The starting design was a 122-residue nanobody modelled against a short-chain dehydrogenase/reductase (SDR) from Halobacteria. All structures and outcomes described here were computed rather than measured, and real binding may differ. Residues are numbered sequentially along each chain, without an antibody numbering scheme.

Target sequence: MDLDNRTAVVTGAATGIGRAIALELAEKGANVVVGDVTEEPTLEWEGDQTTVERVRAVGPEARFVETDVSDSDDATVLVDSAASEFGGVDILVNNAGVTTDGAVDETSLEEWRRVQSVNVDGIYHCSRAAAPHLRENDSGRIINIASQRGLLGGATDRKAAYCASKGAAVQLSRQMAVDYGPDSITVNAICPGPVESNMTDLAEEETFIRDNIVTPYIGRPEDIGHVAAFLASDEARYITGHALVVDGGYLVT

Starting binder sequence: EVQLQASGGGLVQAGGSLRLSCAASGSSIAFYELAWYRQSPGKERELVAKSFLGVTTYADSVKGRFTISNDAAKNTVDLQMNSLKPEDTAVYYCNAVSAWDGAGFDSDVDVWGQGTQVTVSS

Predicted complex (target, then binder):
Amino acid sequence: MDLDNRTAVVTGAATGIGRAIALELAEKGANVVVGDVTEEPTLEWEGDQTTVERVRAVGPEARFVETDVSDSDDATVLVDSAASEFGGVDILVNNAGVTTDGAVDETSLEEWRRVQSVNVDGIYHCSRAAAPHLRENDSGRIINIASQRGLLGGATDRKAAYCASKGAAVQLSRQMAVDYGPDSITVNAICPGPVESNMTDLAEEETFIRDNIVTPYIGRPEDIGHVAAFLASDEARYITGHALVVDGGYLVT
Amino acid sequence: EVQLQASGGGLVQAGGSLRLSCAASGSSIAFYELAWYRQSPGKERELVAKSFLGVTTYADSVKGRFTISNDAAKNTVDLQMNSLKPEDTAVYYCNAVSAWDGAGFDSDVDVWGQGTQVTVSS
Repeated sequence: MDLDNRTAVVTGAATGIGRAIALELAEKGANVVVGDVTEEPTLEWEGDQTTVERVRAVGPEARFVETDVSDSDDATVLVDSAASEFGGVDILVNNAGVTTDGAVDETSLEEWRRVQSVNVDGIYHCSRAAAPHLRENDSGRIINIASQRGLLGGATDRKAAYCASKGAAVQLSRQMAVDYGPDSITVNAICPGPVESNMTDLAEEETFIRDNIVTPYIGRPEDIGHVAAFLASDEARYITGHALVVDGGYLVT
Repeated sequence: EVQLQASGGGLVQAGGSLRLSCAASGSSIAFYELAWYRQSPGKERELVAKSFLGVTTYADSVKGRFTISNDAAKNTVDLQMNSLKPEDTAVYYCNAVSAWDGAGFDSDVDVWGQGTQVTVSS
């Protein structure tokens, strides 16, 4: 899967899943523009190297643009910077997202709106800005990072605003696929299941895996990155409007 | 990963003011829901104020008197406490909970700073 000379914009890419996506696209030859509220990674194994530094180490060019995706102007600056610096935008990955706890009646209106403003409106703002640039290509790609929580509710916690926002991401991906298909742009959602984060208790992790996941291991951010790189490639040109679950079998049990 | 250091406690007369500060290291506060809690002797720890990405929530007992604020450049979250009452006497704790989507299989960051004593004399 060769992405040489392509330009990708990845939101929420300072750390975690977004960082892993950015790195995998770069391994395939893409230049990457990292959009996030800060450049600093948060996961222990990531250390203090920025995503931009890691992309440049494998060869392609990279740039960081400080971005709150809930702000329409920030999203426009992010996308236009990528187009200006690298001559266009071929791939948009909408990964930036936030979560909060609570049932519907435990979530304030302001918290509810804040979650939607990032997780839903962020896709809208970035995709709206990117669409003119993606139309200039015959292989444009939009990849929306949703969640298994966009497909089913969670039994072990209350996250109503989050689940609603990820369901919106899934269905928005389908409609955008219909709308942009005539422009040779594919639009897909990735629905991650449990993915490794900072771990402080190996026994708790083992219990979680045993009780909830079909594979004998939890997912890693690069498991999502590999899938995103495939969906961005020419080999995936006939996949659009799909909600691809990457969850170690979490949802089939 | 993220580490929190609370400071600014002390002794103050009723009606006075005090500013608590919580310095974060190891990660940016931009990725977290940040909160101040307090605990009086013999009582459970209670929420005082929280900030979820700019959305603030306050306990009824402090509303209008306390203000939570974030400073991303200094990587701090502060609690400005005005019109202090003896009932505000407690150990105050700052807390960070991951707000970032895709951080892991649980809410794996739920970190507490060391407490700082606030004593309000009548």

The binder engaged the target through all three CDR loops. In CDR1, Phe31 rested on target Thr15, Thr38 and Thr42, and Glu33 lay near the like-charged target Glu111. In CDR2, Lys50 formed a salt bridge with that glutamate, while Phe52, Leu53 and Val55 covered a patch around target Val98 and Arg114. In CDR3, Ala99 and Asp101 made backbone hydrogen bonds to target Thr99 and Gly97, and Phe105 lay against target Glu205, Phe208 and Ile218.

## Candidate 1: positions 101 and 103

According to the prediction, aspartate 101 to tryptophan with alanine 103 to tyrosine made the binder far worse at holding the target. Asp101 had formed a hydrogen bond to target Tyr162 and a salt bridge with target Lys166, while Ala103 had only grazed target Val195. The variant could not be placed reliably. Lost charge pairing or added bulk could have been responsible, and the starting design remained the current lead.

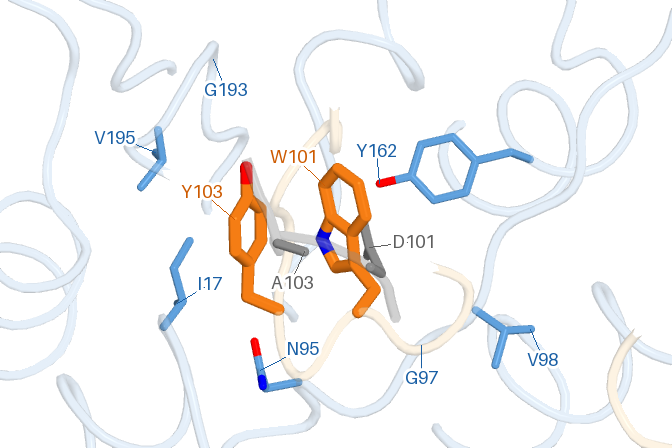
Aspartate 101 to tryptophan and alanine 103 to tyrosine near target Gly97, Tyr162 and Val195, with old side chains gray, new ones orange and target residues blue. The close-ups each come from a single predicted structure, whose polar contacts are dashed; the discussion ignores those that don't recur across predictions.

## Candidate 2: positions 55 and 103

Valine 55 to histidine with alanine 103 to arginine sharply lowered predicted affinity. Val55 had lain against target Glu110, Glu111 and Arg114. No dependable pose emerged, perhaps because both replacements put larger, more polar groups where compact ones had fitted. Neither was kept.

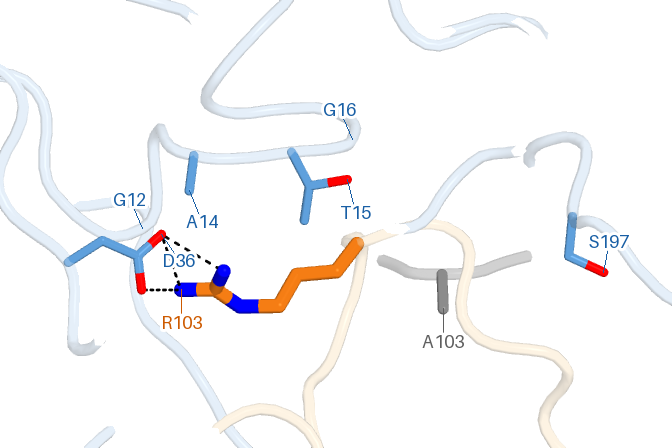
Alanine 103 to arginine near target Thr15, Asp36 and Ser197.

## Candidate 3: positions 31, 52, 53 and 103

With phenylalanine 31 to isoleucine, phenylalanine 52 to leucine, leucine 53 to asparagine and alanine 103 to glutamine present, the modelled hold loosened greatly. The first three mutations reduced the nonpolar surface that had met target Thr38, Val98 and Arg114, and the fourth enlarged a small residue. The pose became uncertain, no single cause could be assigned, and the set was dropped.

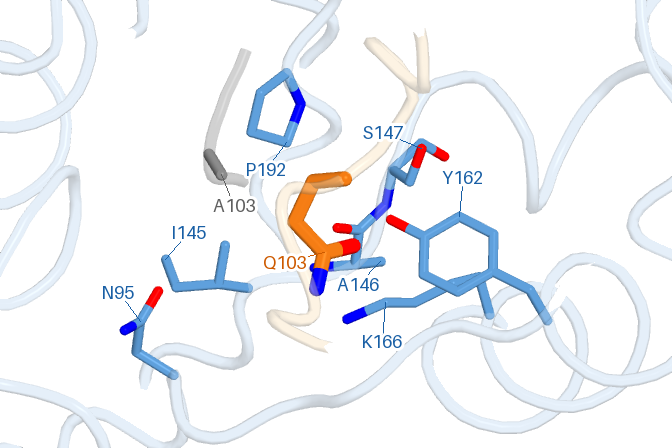
Alanine 103 to glutamine, laid onto the earlier pose, near target Asn95, Ser147, Tyr162 and Lys166.

## Candidate 4: position 52

The phenylalanine 52 to valine change seemed to hurt predicted binding badly. The ring had spanned target Val98, Thr99, Thr100, Glu111, Arg114 and Val115, and without it no credible complex was obtained. Valine is also hydrophobic but was probably too short to cover this patch. Phe52 stayed.

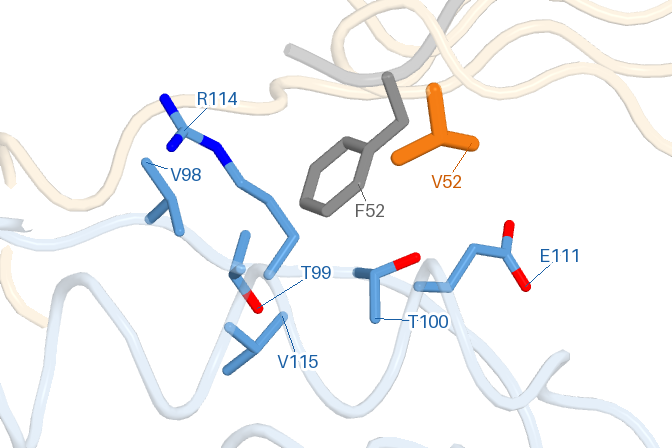
Phenylalanine 52 to valine beside target Val98, Thr100, Glu111, Arg114 and Val115.

## Candidate 5: positions 50 and 99

Lysine 50 to arginine with alanine 99 to serine was flagged for a possible large affinity loss. Lys50 had paired with target Glu111, and Ala99 with the backbone of target Thr99. Arginine preserves the charge and serine the backbone groups, so these contacts did not explain why the variant lacked a reliable pose. Both mutations were discarded.

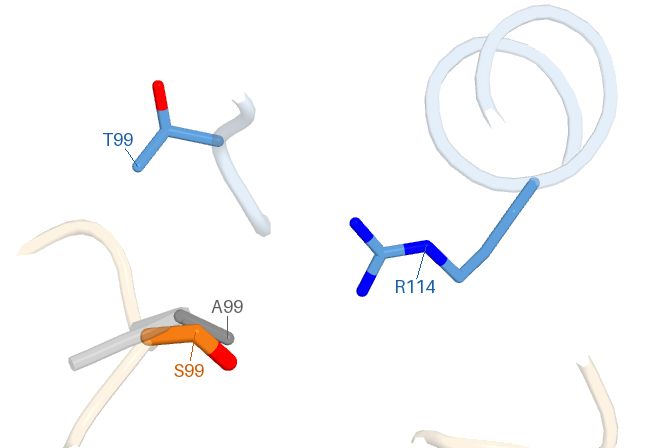
Alanine 99 to serine near target Thr99 and Arg114.

## Candidate 6: positions 50 and 98

Introduced together, lysine 50 to asparagine and serine 98 to alanine were a major setback for predicted binding. Ser98 had hardly touched target Thr99, whereas the short, neutral asparagine could not reproduce the salt bridge to target Glu111. That loss was a plausible, though unisolated, reason for the unresolved pose. The current lead was unchanged.

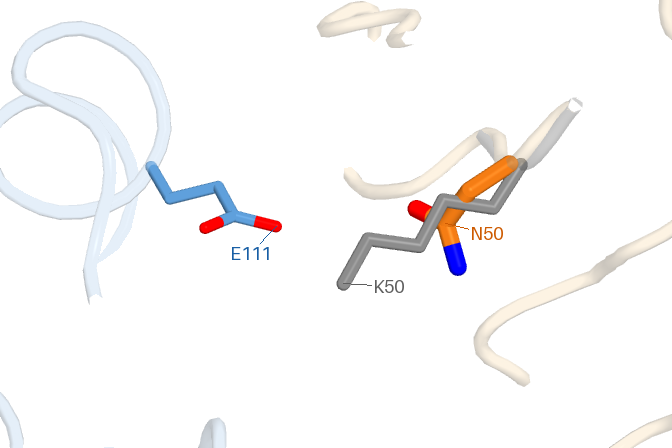
Lysine 50 to asparagine, laid onto the earlier pose, beside target Glu111.

## Candidate 7: position 100

According to the prediction, tryptophan 100 to arginine made the binder better at holding the target. Tryptophan had merely brushed target Ala96 and Gly97. Arginine lay against target Thr15 and formed a salt bridge with target Asp36, suggesting that a long, positive side chain suited this site. Binder Phe31 also moved from target Thr38 and Thr42 to Val37. This candidate became the current lead.

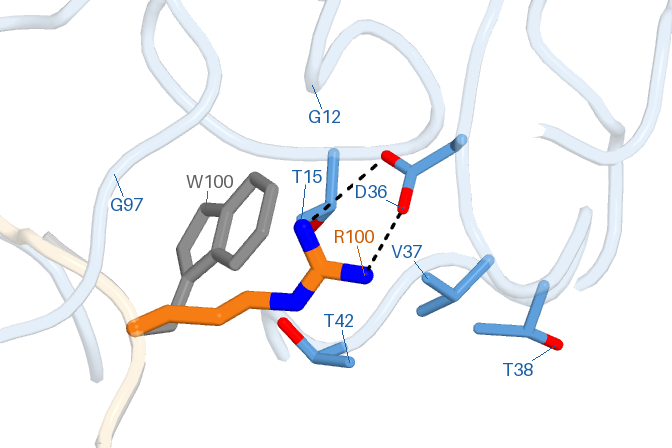
Tryptophan 100 to arginine near target Thr15, Asp36 and Gly97.

## Candidate 8: positions 105 and 109

Phenylalanine 105 to tyrosine with valine 109 to isoleucine left predicted affinity about the same. Tyrosine kept the ring's contacts with target Phe208 and Ile218 and added Pro194, but its hydroxyl found no hydrogen bond. Position 109 exchanged target Thr200 for Met199. These conservative mutations apparently offered equivalent packing and were not adopted.

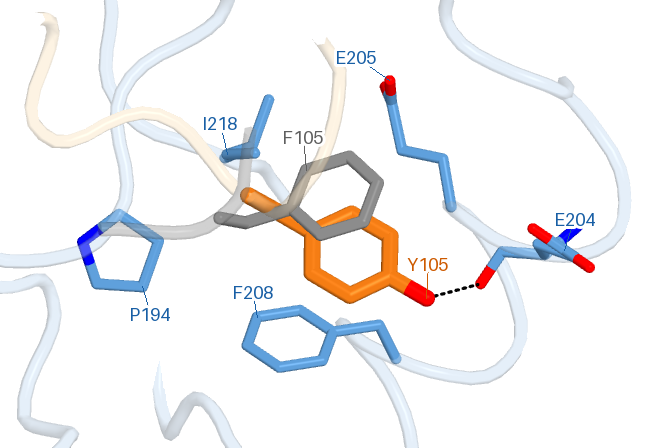
Phenylalanine 105 to tyrosine near target Pro194, Phe208 and Ile218.

## Candidate 9: position 106

With aspartate 106 to glutamate present, the modelled hold stayed roughly level. Aspartate had no stable partner in the current lead, and the longer glutamate only skimmed target Ser197. Its charge remained unpaired, and the mutation was not carried forward.

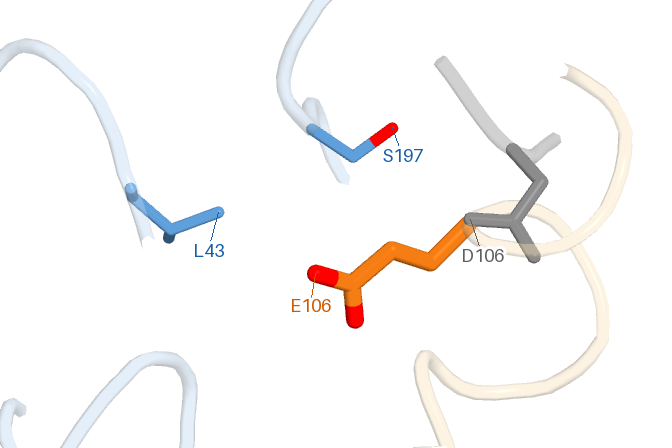
Aspartate 106 to glutamate near target Leu43 and Ser197.

## Candidate 10: positions 106 and 107

Aspartate 106 to glutamate combined with serine 107 to leucine seemed to help predicted binding. Serine had scarcely reached target Thr200, but leucine packed against target Thr200, Glu205, Phe208 and Ile218, taking over the last two from binder Phe105. Glu106 now met target Phe208, hydrogen-bonded to target Gln148 and formed a salt bridge with target Arg149.

Because glutamate alone had made little difference, leucine was evidently needed, perhaps to anchor the loop where the acid could find partners. The pair became part of the current lead.

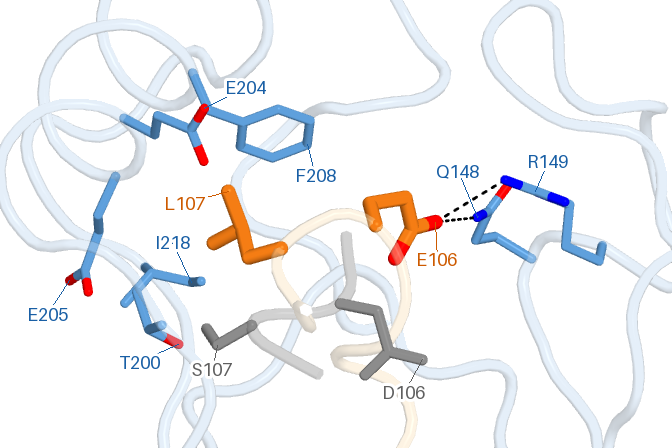
Serine 107 to leucine and aspartate 106 to glutamate near target Gln148, Arg149, Phe208 and Ile218, with the old binder laid onto the new pose.

## Candidate 11: position 55

Valine 55 to methionine raised a flag for a large predicted loss of affinity. Methionine retained target Glu110 and Arg114 but lost Glu111. Binder Glu33 also lost a hydrogen bond to target Thr100, and binder Phe52 its contact with target Val98, although new contacts appeared elsewhere. The longer side chain may have unsettled CDR2, but these shifts only partly explained so large an effect. Val55 was retained.

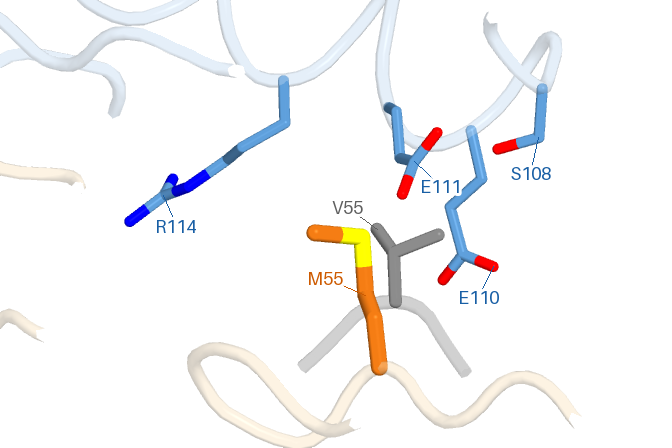
Valine 55 to methionine beside target Glu110, Glu111 and Arg114.

## Candidate 12: positions 27 and 53

Introduced into the current lead, serine 27 to histidine and leucine 53 to tyrosine were a setback for predicted binding. Serine had grazed target Glu40, whereas histidine hydrogen-bonded to the backbone of target Thr42. Tyrosine kept leucine's contacts with target Val98 and Arg114, while neighbouring binder Phe52 lost target Glu111. The contacts gave no clear reason for the decline, and neither mutation was kept.

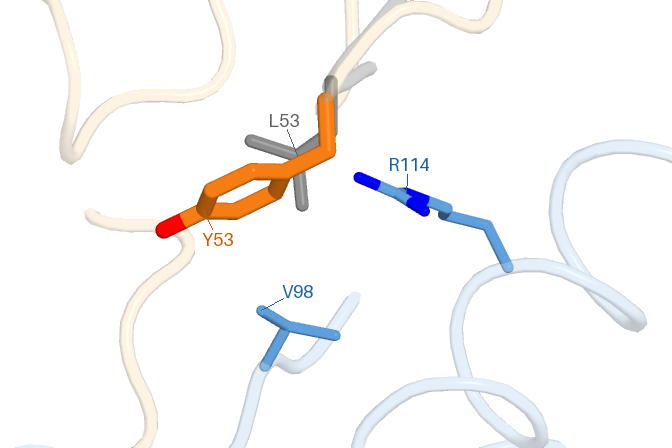
Leucine 53 to tyrosine beside target Val98 and Arg114.

## Candidate 13: positions 28, 33, 98 and 105

According to the prediction, serine 28 to threonine, glutamate 33 to asparagine, serine 98 to threonine and phenylalanine 105 to tyrosine together made the binder better at holding the target. Both threonines, like the serines before them, made little or no contact. Asn33 removed a negative charge near target Glu111, kept the hydrogen bond to target Thr100 and added one to the backbone of target Thr99.

Phe105 had by now settled against target Arg149, Lys159 and Tyr162. Tyrosine stayed against Arg149 and Tyr162 and hydrogen-bonded to target Ser147 and the backbone of target Pro192, partners it had lacked in candidate 8. Reduced repulsion and a satisfied hydroxyl were both plausible contributors, though neither was isolated. All four mutations entered the current lead.

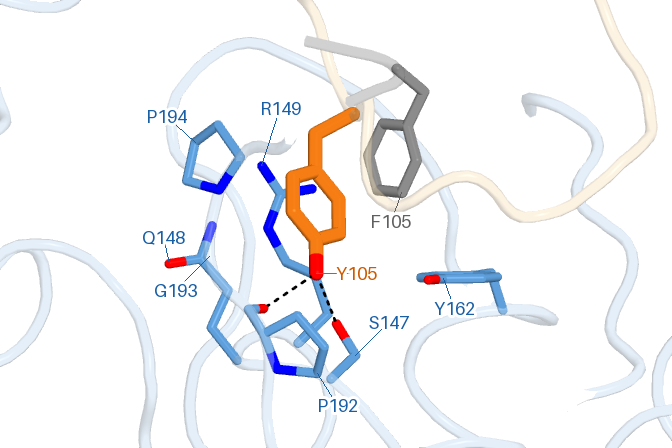
Phenylalanine 105 to tyrosine among target Ser147, Arg149, Tyr162 and Pro192.

## Candidate 14: positions 31, 50, 55 and 57

Phenylalanine 31 to tyrosine, lysine 50 to asparagine, valine 55 to histidine and threonine 57 to asparagine greatly lowered predicted affinity. The pose shifted, and Tyr31 gained a hydrogen bond to the backbone of target Glu40. However, Asn50 lost the salt bridge to target Glu111, His55 retained only target Arg114, and Asn57 gave up threonine's faint contacts. Binder Asn33 also lost its hydrogen bonds. A weakened grip around target Glu111 was a likely cause, and the set was dropped.

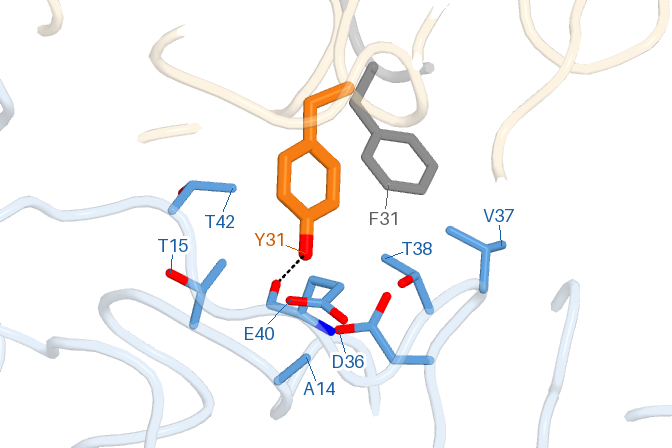
Phenylalanine 31 to tyrosine near target Thr15, Thr38, Glu40 and Thr42.

## Candidate 15: positions 33, 53, 99 and 107

With asparagine 33 to aspartate, leucine 53 to phenylalanine, alanine 99 to proline and leucine 107 to tryptophan present, the modelled hold loosened drastically. No trustworthy pose remained. Aspartate returned a negative charge to the region of target Glu111, and proline lacks the amide hydrogen that backbone pairing with target Thr99 may have required. The larger rings could also have crowded target Val98 and Phe208. None of these mutations was kept.

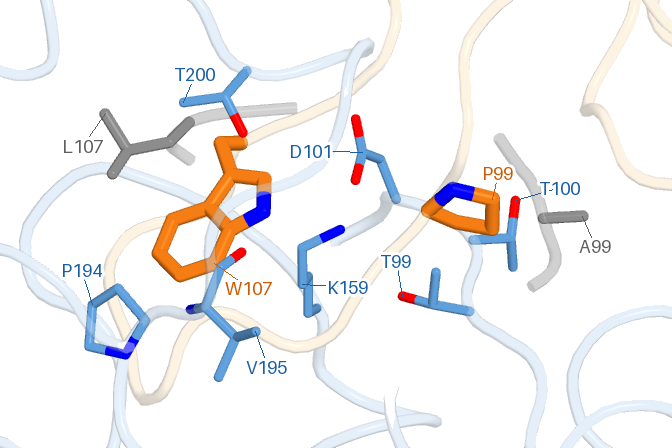
Leucine 107 to tryptophan and alanine 99 to proline, laid onto the earlier pose, near target Thr99, Lys159 and Pro194.

## The final design and what the predictions favored

Candidate 13 was the best design overall, with a confidently modelled interface and far better predicted binding than the start. It carried the new residues Thr28, Asn33, Thr98, Arg100, Tyr105, Glu106 and Leu107.

Final binder sequence: EVQLQASGGGLVQAGGSLRLSCAASGSTIAFYNLAWYRQSPGKERELVAKSFLGVTTYADSVKGRFTISNDAAKNTVDLQMNSLKPEDTAVYYCNAVTARDGAGYELDVDVWGQGTQVTVSS

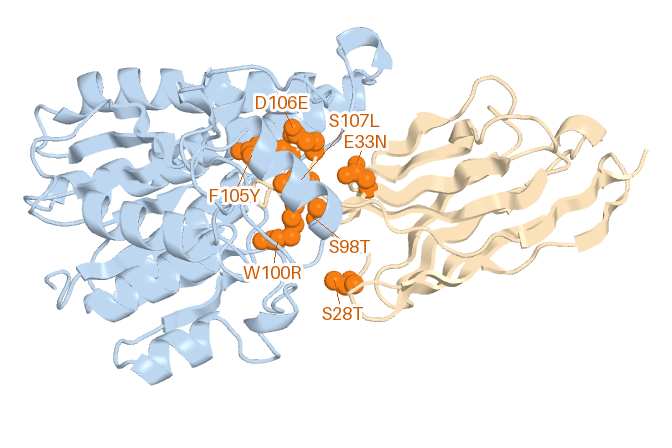
The final complex, with the target pale blue, the binder pale orange and side chains that differ from the start as orange spheres.

In CDR3, the predictions favored complementary charges: Arg100 for target Asp36, Asp101 for target Lys166, and Glu106 for target Arg149. The last pairing appeared once the hydrophobic Leu107 sat on target Phe208 and Ile218, a setting in which Tyr105 could also hydrogen-bond to target Ser147 and Pro192. Alanines at binder positions 99 and 103 made backbone hydrogen bonds to target Thr99 and Val195.

Around target Val98, Glu111 and Arg114, the favored binder residues were an aromatic Phe52, aliphatic Leu53, compact Val55, positive Lys50 and neutral, polar Asn33. The clearest predicted liabilities were shrinking position 52 to valine and lengthening position 55 to methionine. Enlarging Ala103, replacing Lys50 or Asp101, and placing proline at 99 also appeared worth avoiding, although each was tested only alongside other mutations.